Nanobody mutations against a Pseudodonghicola thioesterase domain-containing protein

A tryptophan in a loop near the N terminus was the site's only aromatic residue, lying beside strands rich in charged side chains. The target was a thioesterase domain-containing protein from Pseudodonghicola, and the binder was a 114-residue nanobody. All structures and binding changes were computed predictions, not measurements.

Target sequence: MRDQMWDQDMPNMDLGAFNRLVGVELDAWGPGLSRVVFDVEDKHMNGLGIAHGGSAMTGLDFAMGMAACYTPAGEPRRRCVTLSMNTQFLKALSPGRAVIEARQVGGGGKTVFLEAELRDAEADVCSRAQGVFRRIASEG

Starting nanobody: QVQLVESGGGLVQVGGSLRLSCVVSGSFLNFYIMGWYRQAPGKRREMVADILFTGRTYYAGSVKGRFTISRDNAKKTSYLQMNNVKPEDTGVYYCRLLNFGAYWGQGTQVTVSS

Structure prediction before any mutation:
């Protein structure tokens, strides 16, 4: 049985144009684990001055995907795609730092099941998500 | 299984300085986010400062420029340097660790007197 542990080495990588647009950043990464951060700003707001649900979903999707396709430093980048994602919005997300932590909770070599939680600066859970991801070919 | 112990609180004069420490012990945690929060009498607990695993820091507007958060990962310790303290900085200061959950210390009292 493999233990889920944070990796101390985090390779430099391009996270993609959409993730840069939203401003999501990877803070920590490991087999079946990820932590993502982003600053909730005006560009993420809906008309009520709270974060658009899609902003939270982008961060949650990214975090679960990174956990699903962890790549040790020096190995060919592993990739995955989202098959499905459920999100519960529990508290309005206001401007400020958001932290998302994702972990693998099931599955095997190609199909994996993830969970994630998004917390605001007050450490309150604002959203939870569950997702199914498909690992695809490694580079190499 | 995770314990956080704050220290360094006490009485400090307006305009003075104080350094708080938070030592993490228990299971082997790495890559955690450390933070400091405070609670004044009759008020809700509020974020003061966070430091991410990558070293990026965040501060409440009321303390920006006066307080500095730092961490020493070898000692499993977070620090909050409080400079130019004001009466409104009085309260119980809690450290908090995030790693798939929030873990809190018992708090340390800071009292700012004129």
């Amino acid at each position: 049985m493999r233990d889920q542990m944070w990796d101390q080495d985090m390779p430099n990588m391009d996270l993609g144009a959409f993730n840069r647009l939203v401003g999501v950043e990877l803070d920590a990464w490991g087999p079946g684990l990820s932590r993502v951060v982003f600053d909730v700003e005006d560009k993420h707001m809906n008309g009520l001055g709270i974060a658009h649900g899609g902003s939270a979903m982008t961060g949650l999707d990214f975090a679960m995907g990174m956990a699903a396709c962890y790549t040790p430093a020096g190995e060919p980048r592993r990739r995955c795609v989202t098959l499905s994602m459920n999100t519960q919005f529990l508290k309005a997300l206001s401007p400020g730092r958001a932290v998302i932590e994702a972990r693998q909770v099931g599955g095997g070599g190609k199909t994996v099941f993830l969970e994630a939680e998004l917390r605001d600066a007050e450490a309150d859970v604002c959203s939870r998500a569950q997702g199914v991801f498909r690992r695809i070919a490694s580079e190499g | 299984q995770v314990q956080l112990v704050e220290s360094g609180g006490g009485l400090v004069q307006v305009g003075g300085s104080l350094r708080l420490s938070c030592v993490v012990s228990g299971s082997f945690l790495n890559f955690y986010i450390m933070g400091w929060y405070r609670q004044a009498p009759g008020k809700r607990r509020e974020m003061v400062a966070d430091i991410l695993f990558t070293g990026r820091t965040y501060y409440a507007g009321s303390v920006k420029g006066r307080f500095t958060i730092s961490r020493d990962n070898a000692k499993k310790t977070s620090y909050l340097q409080m400079n130019n303290v004001k009466p409104e900085d009085t309260g119980v200061y809690y450290c908090r660790l995030l790693n798939f959950g929030a873990y809190w210390g018992q708090g340390t009292q800071v009292t700012v007197s004129s």

Numbering ran sequentially along each chain, not by an antibody scheme. At the start, the nanobody's CDR1 lay against that tryptophan, target W6, while CDR2 met target E25, D27, D39 and R97, and CDR3 covered the strand around target E101. Each mutant was made from the incumbent, the best design so far.

1. In terms of predicted binding, A102N was an improvement over the starting design. In CDR3, alanine had only grazed target R119, whereas asparagine also brushed target A123. Binder R96 and L98 gained packing nearby, which may have mattered more than these light contacts. The mutation was kept.

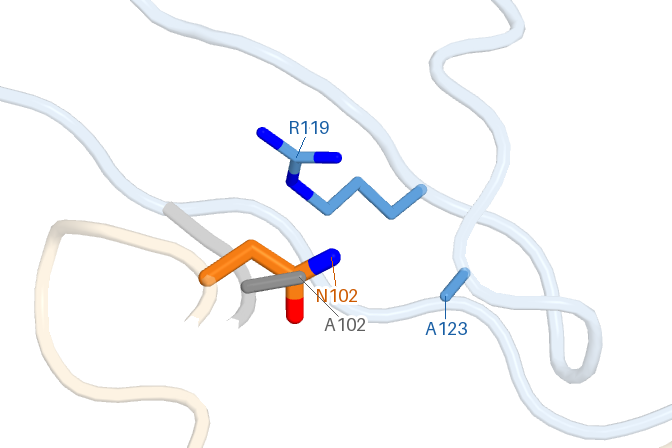
A102N near target R119 and A123, with the old side chain gray, the new one orange and target residues blue. In every panel, a dashed line is a polar contact in that particular model; the description keeps to bonds found in a majority of the models.

2. Introduced into this binder, F100E was a large setback for predicted binding. The CDR3 phenylalanine had rested against target W6, L33, S34, R35 and E101, with a backbone hydrogen bond to E101. The mutant could not be placed reliably, plausibly because glutamate removed the ring and brought negative charge beside target E101.

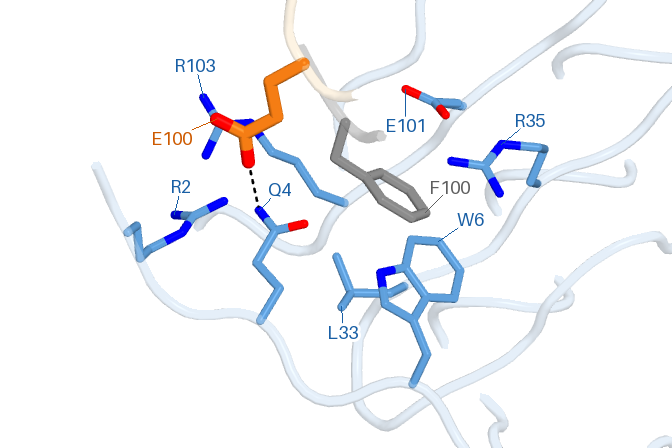
F100E among target W6, L33, R35, E101 and R103.

3. The short version for R56K, Y58D and R96V: likely much worse binding. In CDR2, R56 had formed salt bridges with target E25 and D39, and Y58 had hydrogen-bonded to D39. CDR3's R96 had sat near the like charges of target R97 and R119. No dependable complex emerged, and any relief of that repulsion was perhaps outweighed by disruption at the acidic patch.

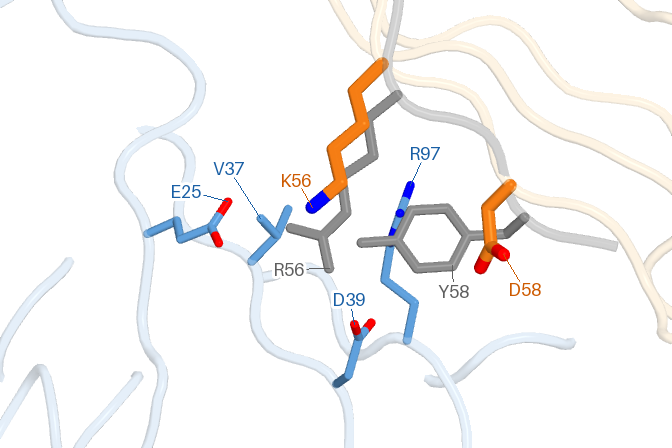
Y58D and R56K with target E25, V37, D39 and R97.

4. Set against the incumbent, R56D underperformed it by a wide margin in predicted binding. Aspartate replaced the arginine that had paired with target E25 and D39, and the binding mode became uncertain. This single mutation suggested that the acidic patch favored a positive partner and repelled a negative one.

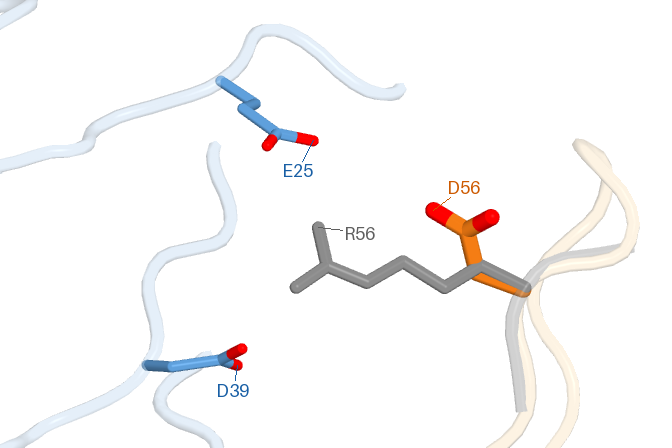
R56D laid onto the incumbent's pose, beside target E25 and D39.

5. Given Y58F, the mutant was expected to roughly equal the incumbent in binding. Without the hydroxyl, the residue lost its hydrogen bond and packing with target D39, but the ring still lay against target R97. That hydrogen bond therefore seemed dispensable. The incumbent kept its tyrosine.

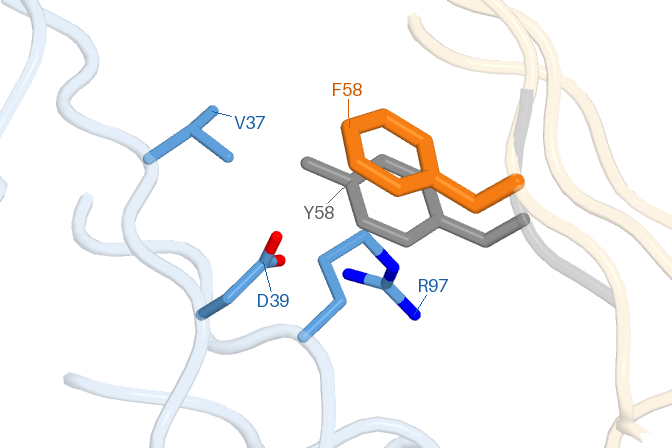
Y58F beside target V37, D39 and R97.

6. With L98D, predicted binding weakened. The CDR3 leucine had nestled against target V99, E101 and R119. Aspartate made a salt bridge with R119 but sat near the negative E101, and binder N99 lost its hydrogen bond to target R35. The new ion pair apparently could not repay the repulsion and lost packing.

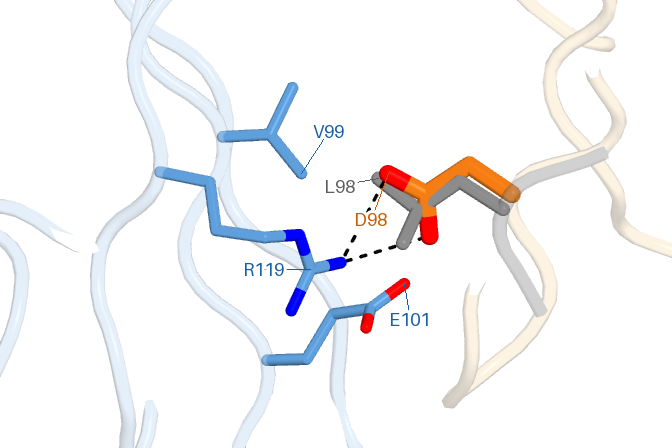
L98D with target V99, E101 and R119.

7. For modelled binding, L29S was a step up from the incumbent. The CDR1 leucine had leaned on target W6, while serine only skimmed target D3, Q4 and W6. Binder F100 gained packing on target A102 and R103 while losing S34, so the smaller residue may have helped CDR3 settle. L29S was carried forward with A102N.

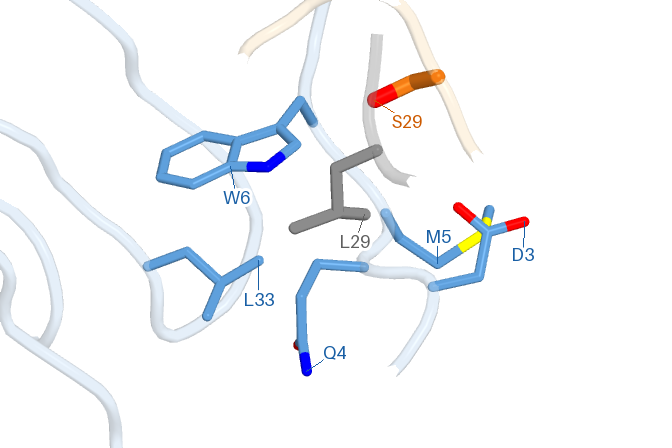
L29S near target D3, Q4, M5, W6 and L33.

8. In this binder, F100D was a severe setback for predicted binding. The ring had contacted target Q4, W6, L33 and E101 through R103, and the aspartate mutant found no convincing placement. As with glutamate, an acid seemed a poor substitute on this partly nonpolar surface beside target E101.

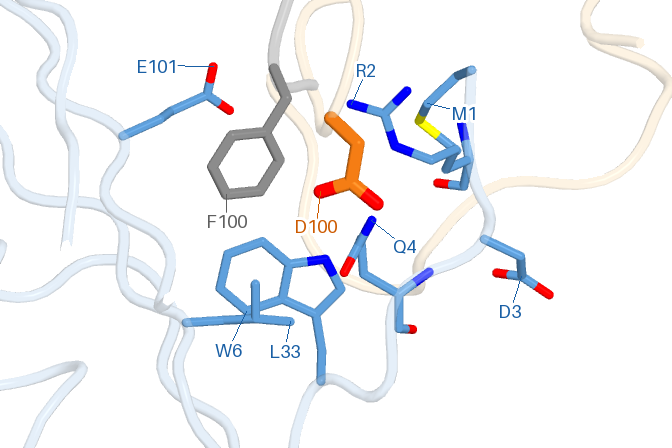
F100D laid onto the incumbent's pose, among target Q4, W6, L33 and E101.

9. In short, L98F, N99L and F100Y likely made binding much worse. Binder L98 and F100 had both fitted against the strand around target E101, while N99 made only glancing contacts. Larger side chains at 98 and 100 may have crowded this patch, but without a trustworthy complex no single mutation could be blamed.

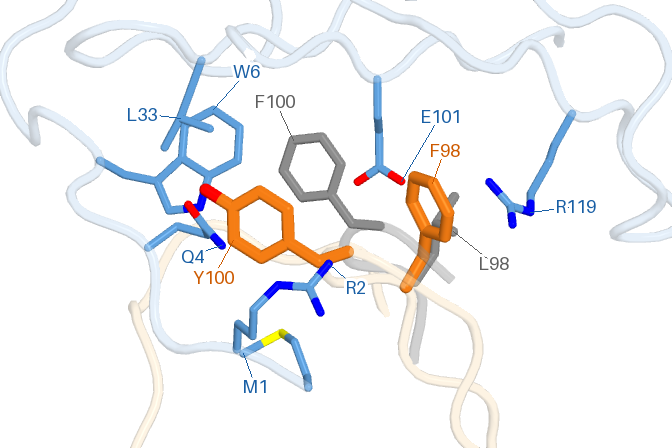
F100Y and L98F laid onto the incumbent's pose, near target W6, L33, E101 and R119.

10. The set S27A, D50G and Y58F stood far below the incumbent in predicted binding. CDR1's S27 had scarcely reached target D3, whereas CDR2's D50 had formed a salt bridge with target R97. The mutant's placement was unresolved. Since Y58F alone had been neutral earlier, losing the salt bridge was the likeliest cause, though D50G was never tested alone.

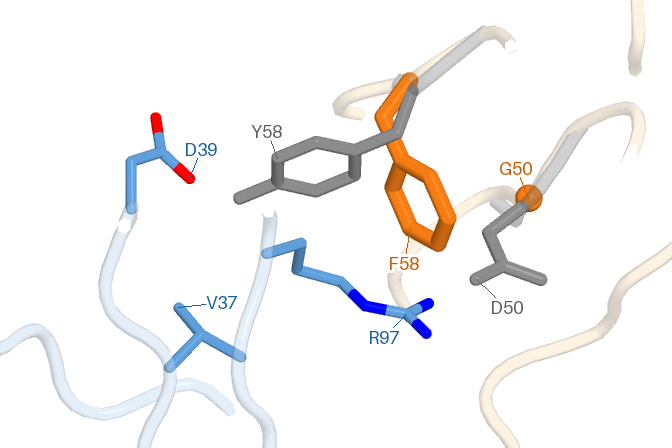
Y58F and D50G laid onto the incumbent's pose, with target V37, D39 and R97.

11. Given L52P, F53M and Y103L, the mutant was expected to fall far short of the incumbent in binding. CDR2's L52 had pressed against target D27 and V37, while its neighbor F53 brushed D27 and CDR3's Y103 brushed target M1. No credible arrangement resulted. Proline may have removed packing and distorted CDR2, although its effect was not isolated.

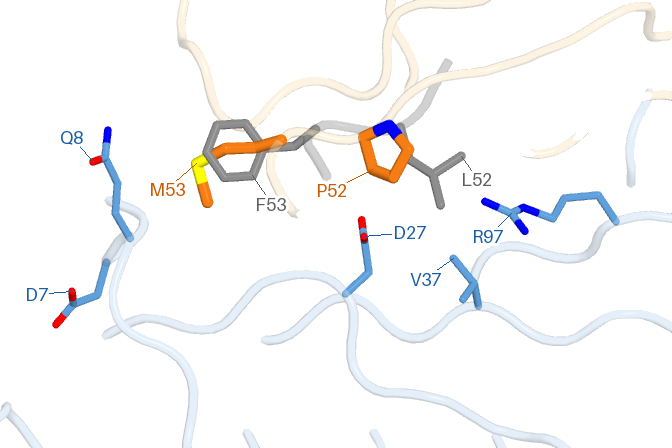
L52P and F53M near target Q8, D27, V37 and R97.

12. With F31S, T54Y and Y58L, modelled binding declined. CDR1's S31 lost packing on target D7 and Q8 but added a hydrogen bond to target R35. In CDR2, Y54 gave up threonine's hydrogen bond to target D27, and L58 stayed against target R97 without bonding to D39. Any of these losses could have contributed.

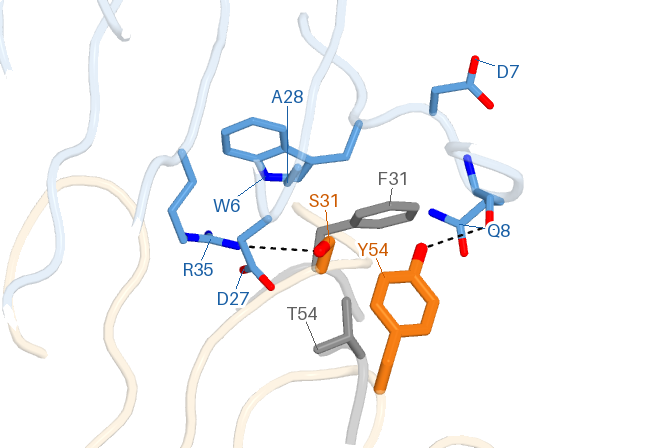
F31S and T54Y with target W6, D7, Q8, D27 and R35.

13. In terms of predicted binding, F28V, F31S and N99L together improved on the incumbent. In CDR1, V28 lost phenylalanine's contact with target D3, and S31 left target W6, D7 and Q8 while keeping the backbone hydrogen bond to R35. Binder L99 remained peripheral, and binder F53 gained packing on target A28. The contacts, mostly losses, did not clearly explain the gain. All three mutations were kept.

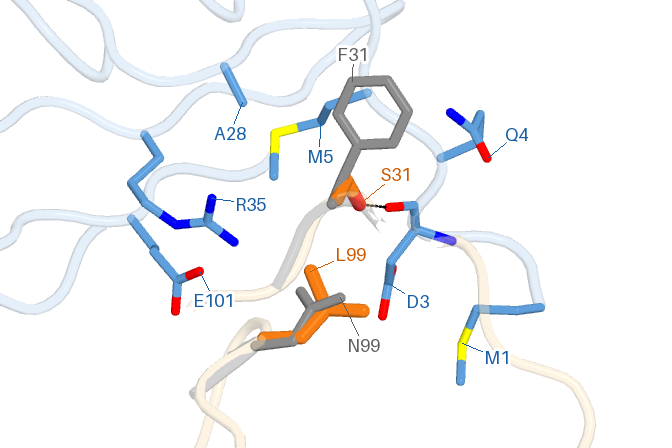
F31S and N99L near target M1, A28, R35 and E101.

14. Introduced into the new incumbent, T54S was about neutral for predicted binding. Serine preserved the backbone and side-chain hydrogen bonds to target D27 and lost only the packing, suggesting that threonine's methyl group mattered little. Threonine stayed.

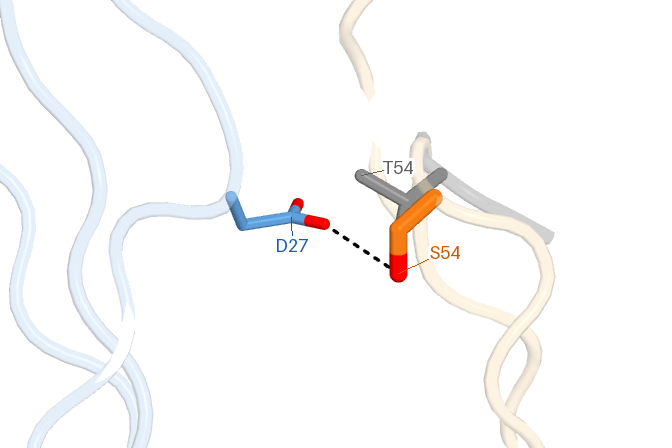
T54S beside target D27.

15. The short version for S27R: likely no real change in binding. Serine had only grazed target M1, and arginine found no lasting partner, consistent with a position at the edge of the interface. The mutation was not adopted.

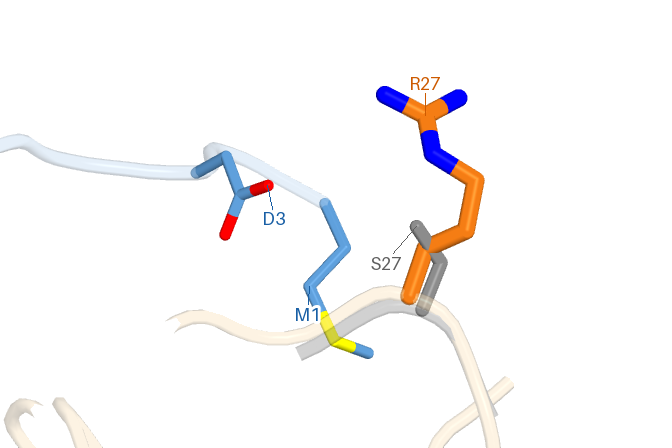
S27R near target M1 and D3.

The best design overall was mutant 13, which carried F28V, L29S, F31S, N99L and A102N. Its interface was modelled with confidence, and it was predicted to bind far better than the starting nanobody.

Final sequence: QVQLVESGGGLVQVGGSLRLSCVVSGSVSNSYIMGWYRQAPGKRREMVADILFTGRTYYAGSVKGRFTISRDNAKKTSYLQMNNVKPEDTGVYYCRLLLFGNYWGQGTQVTVSS

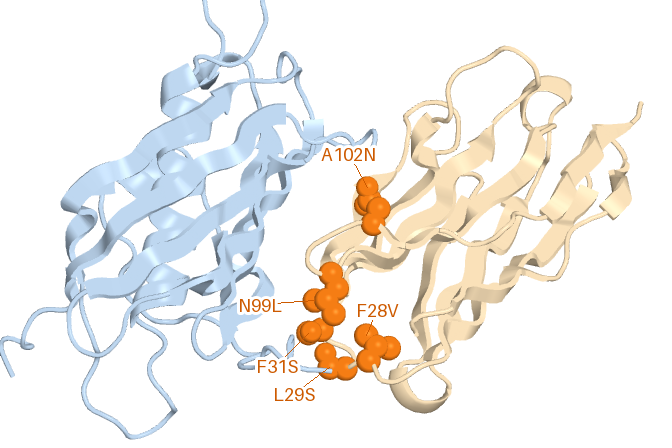
The final complex, with the target pale blue, the binder pale orange and side chains changed from the start as orange spheres.

In CDR3, the predictions favored nonpolar packing: phenylalanine at binder position 100 against target L33 and E101 through R103, and leucine at 98 against target V99, E101 and R119. In CDR2 they favored complementary charges, with R56 facing target E25 and D39 and, less certainly, D50 facing target R97. Either tyrosine or phenylalanine served at binder position 58, and either threonine or serine at 54 beside target D27. Smaller CDR1 side chains and asparagine at binder position 102 were also preferred, although only L29S and A102N were shown to help individually.

The clearest thing to avoid was an acid at binder position 56, 98 or 100, each already close to a target carboxylate. Extra bulk at 98 and 100, proline at 52 and tyrosine at 54 also looked unfavorable, but that evidence came only from combined mutations.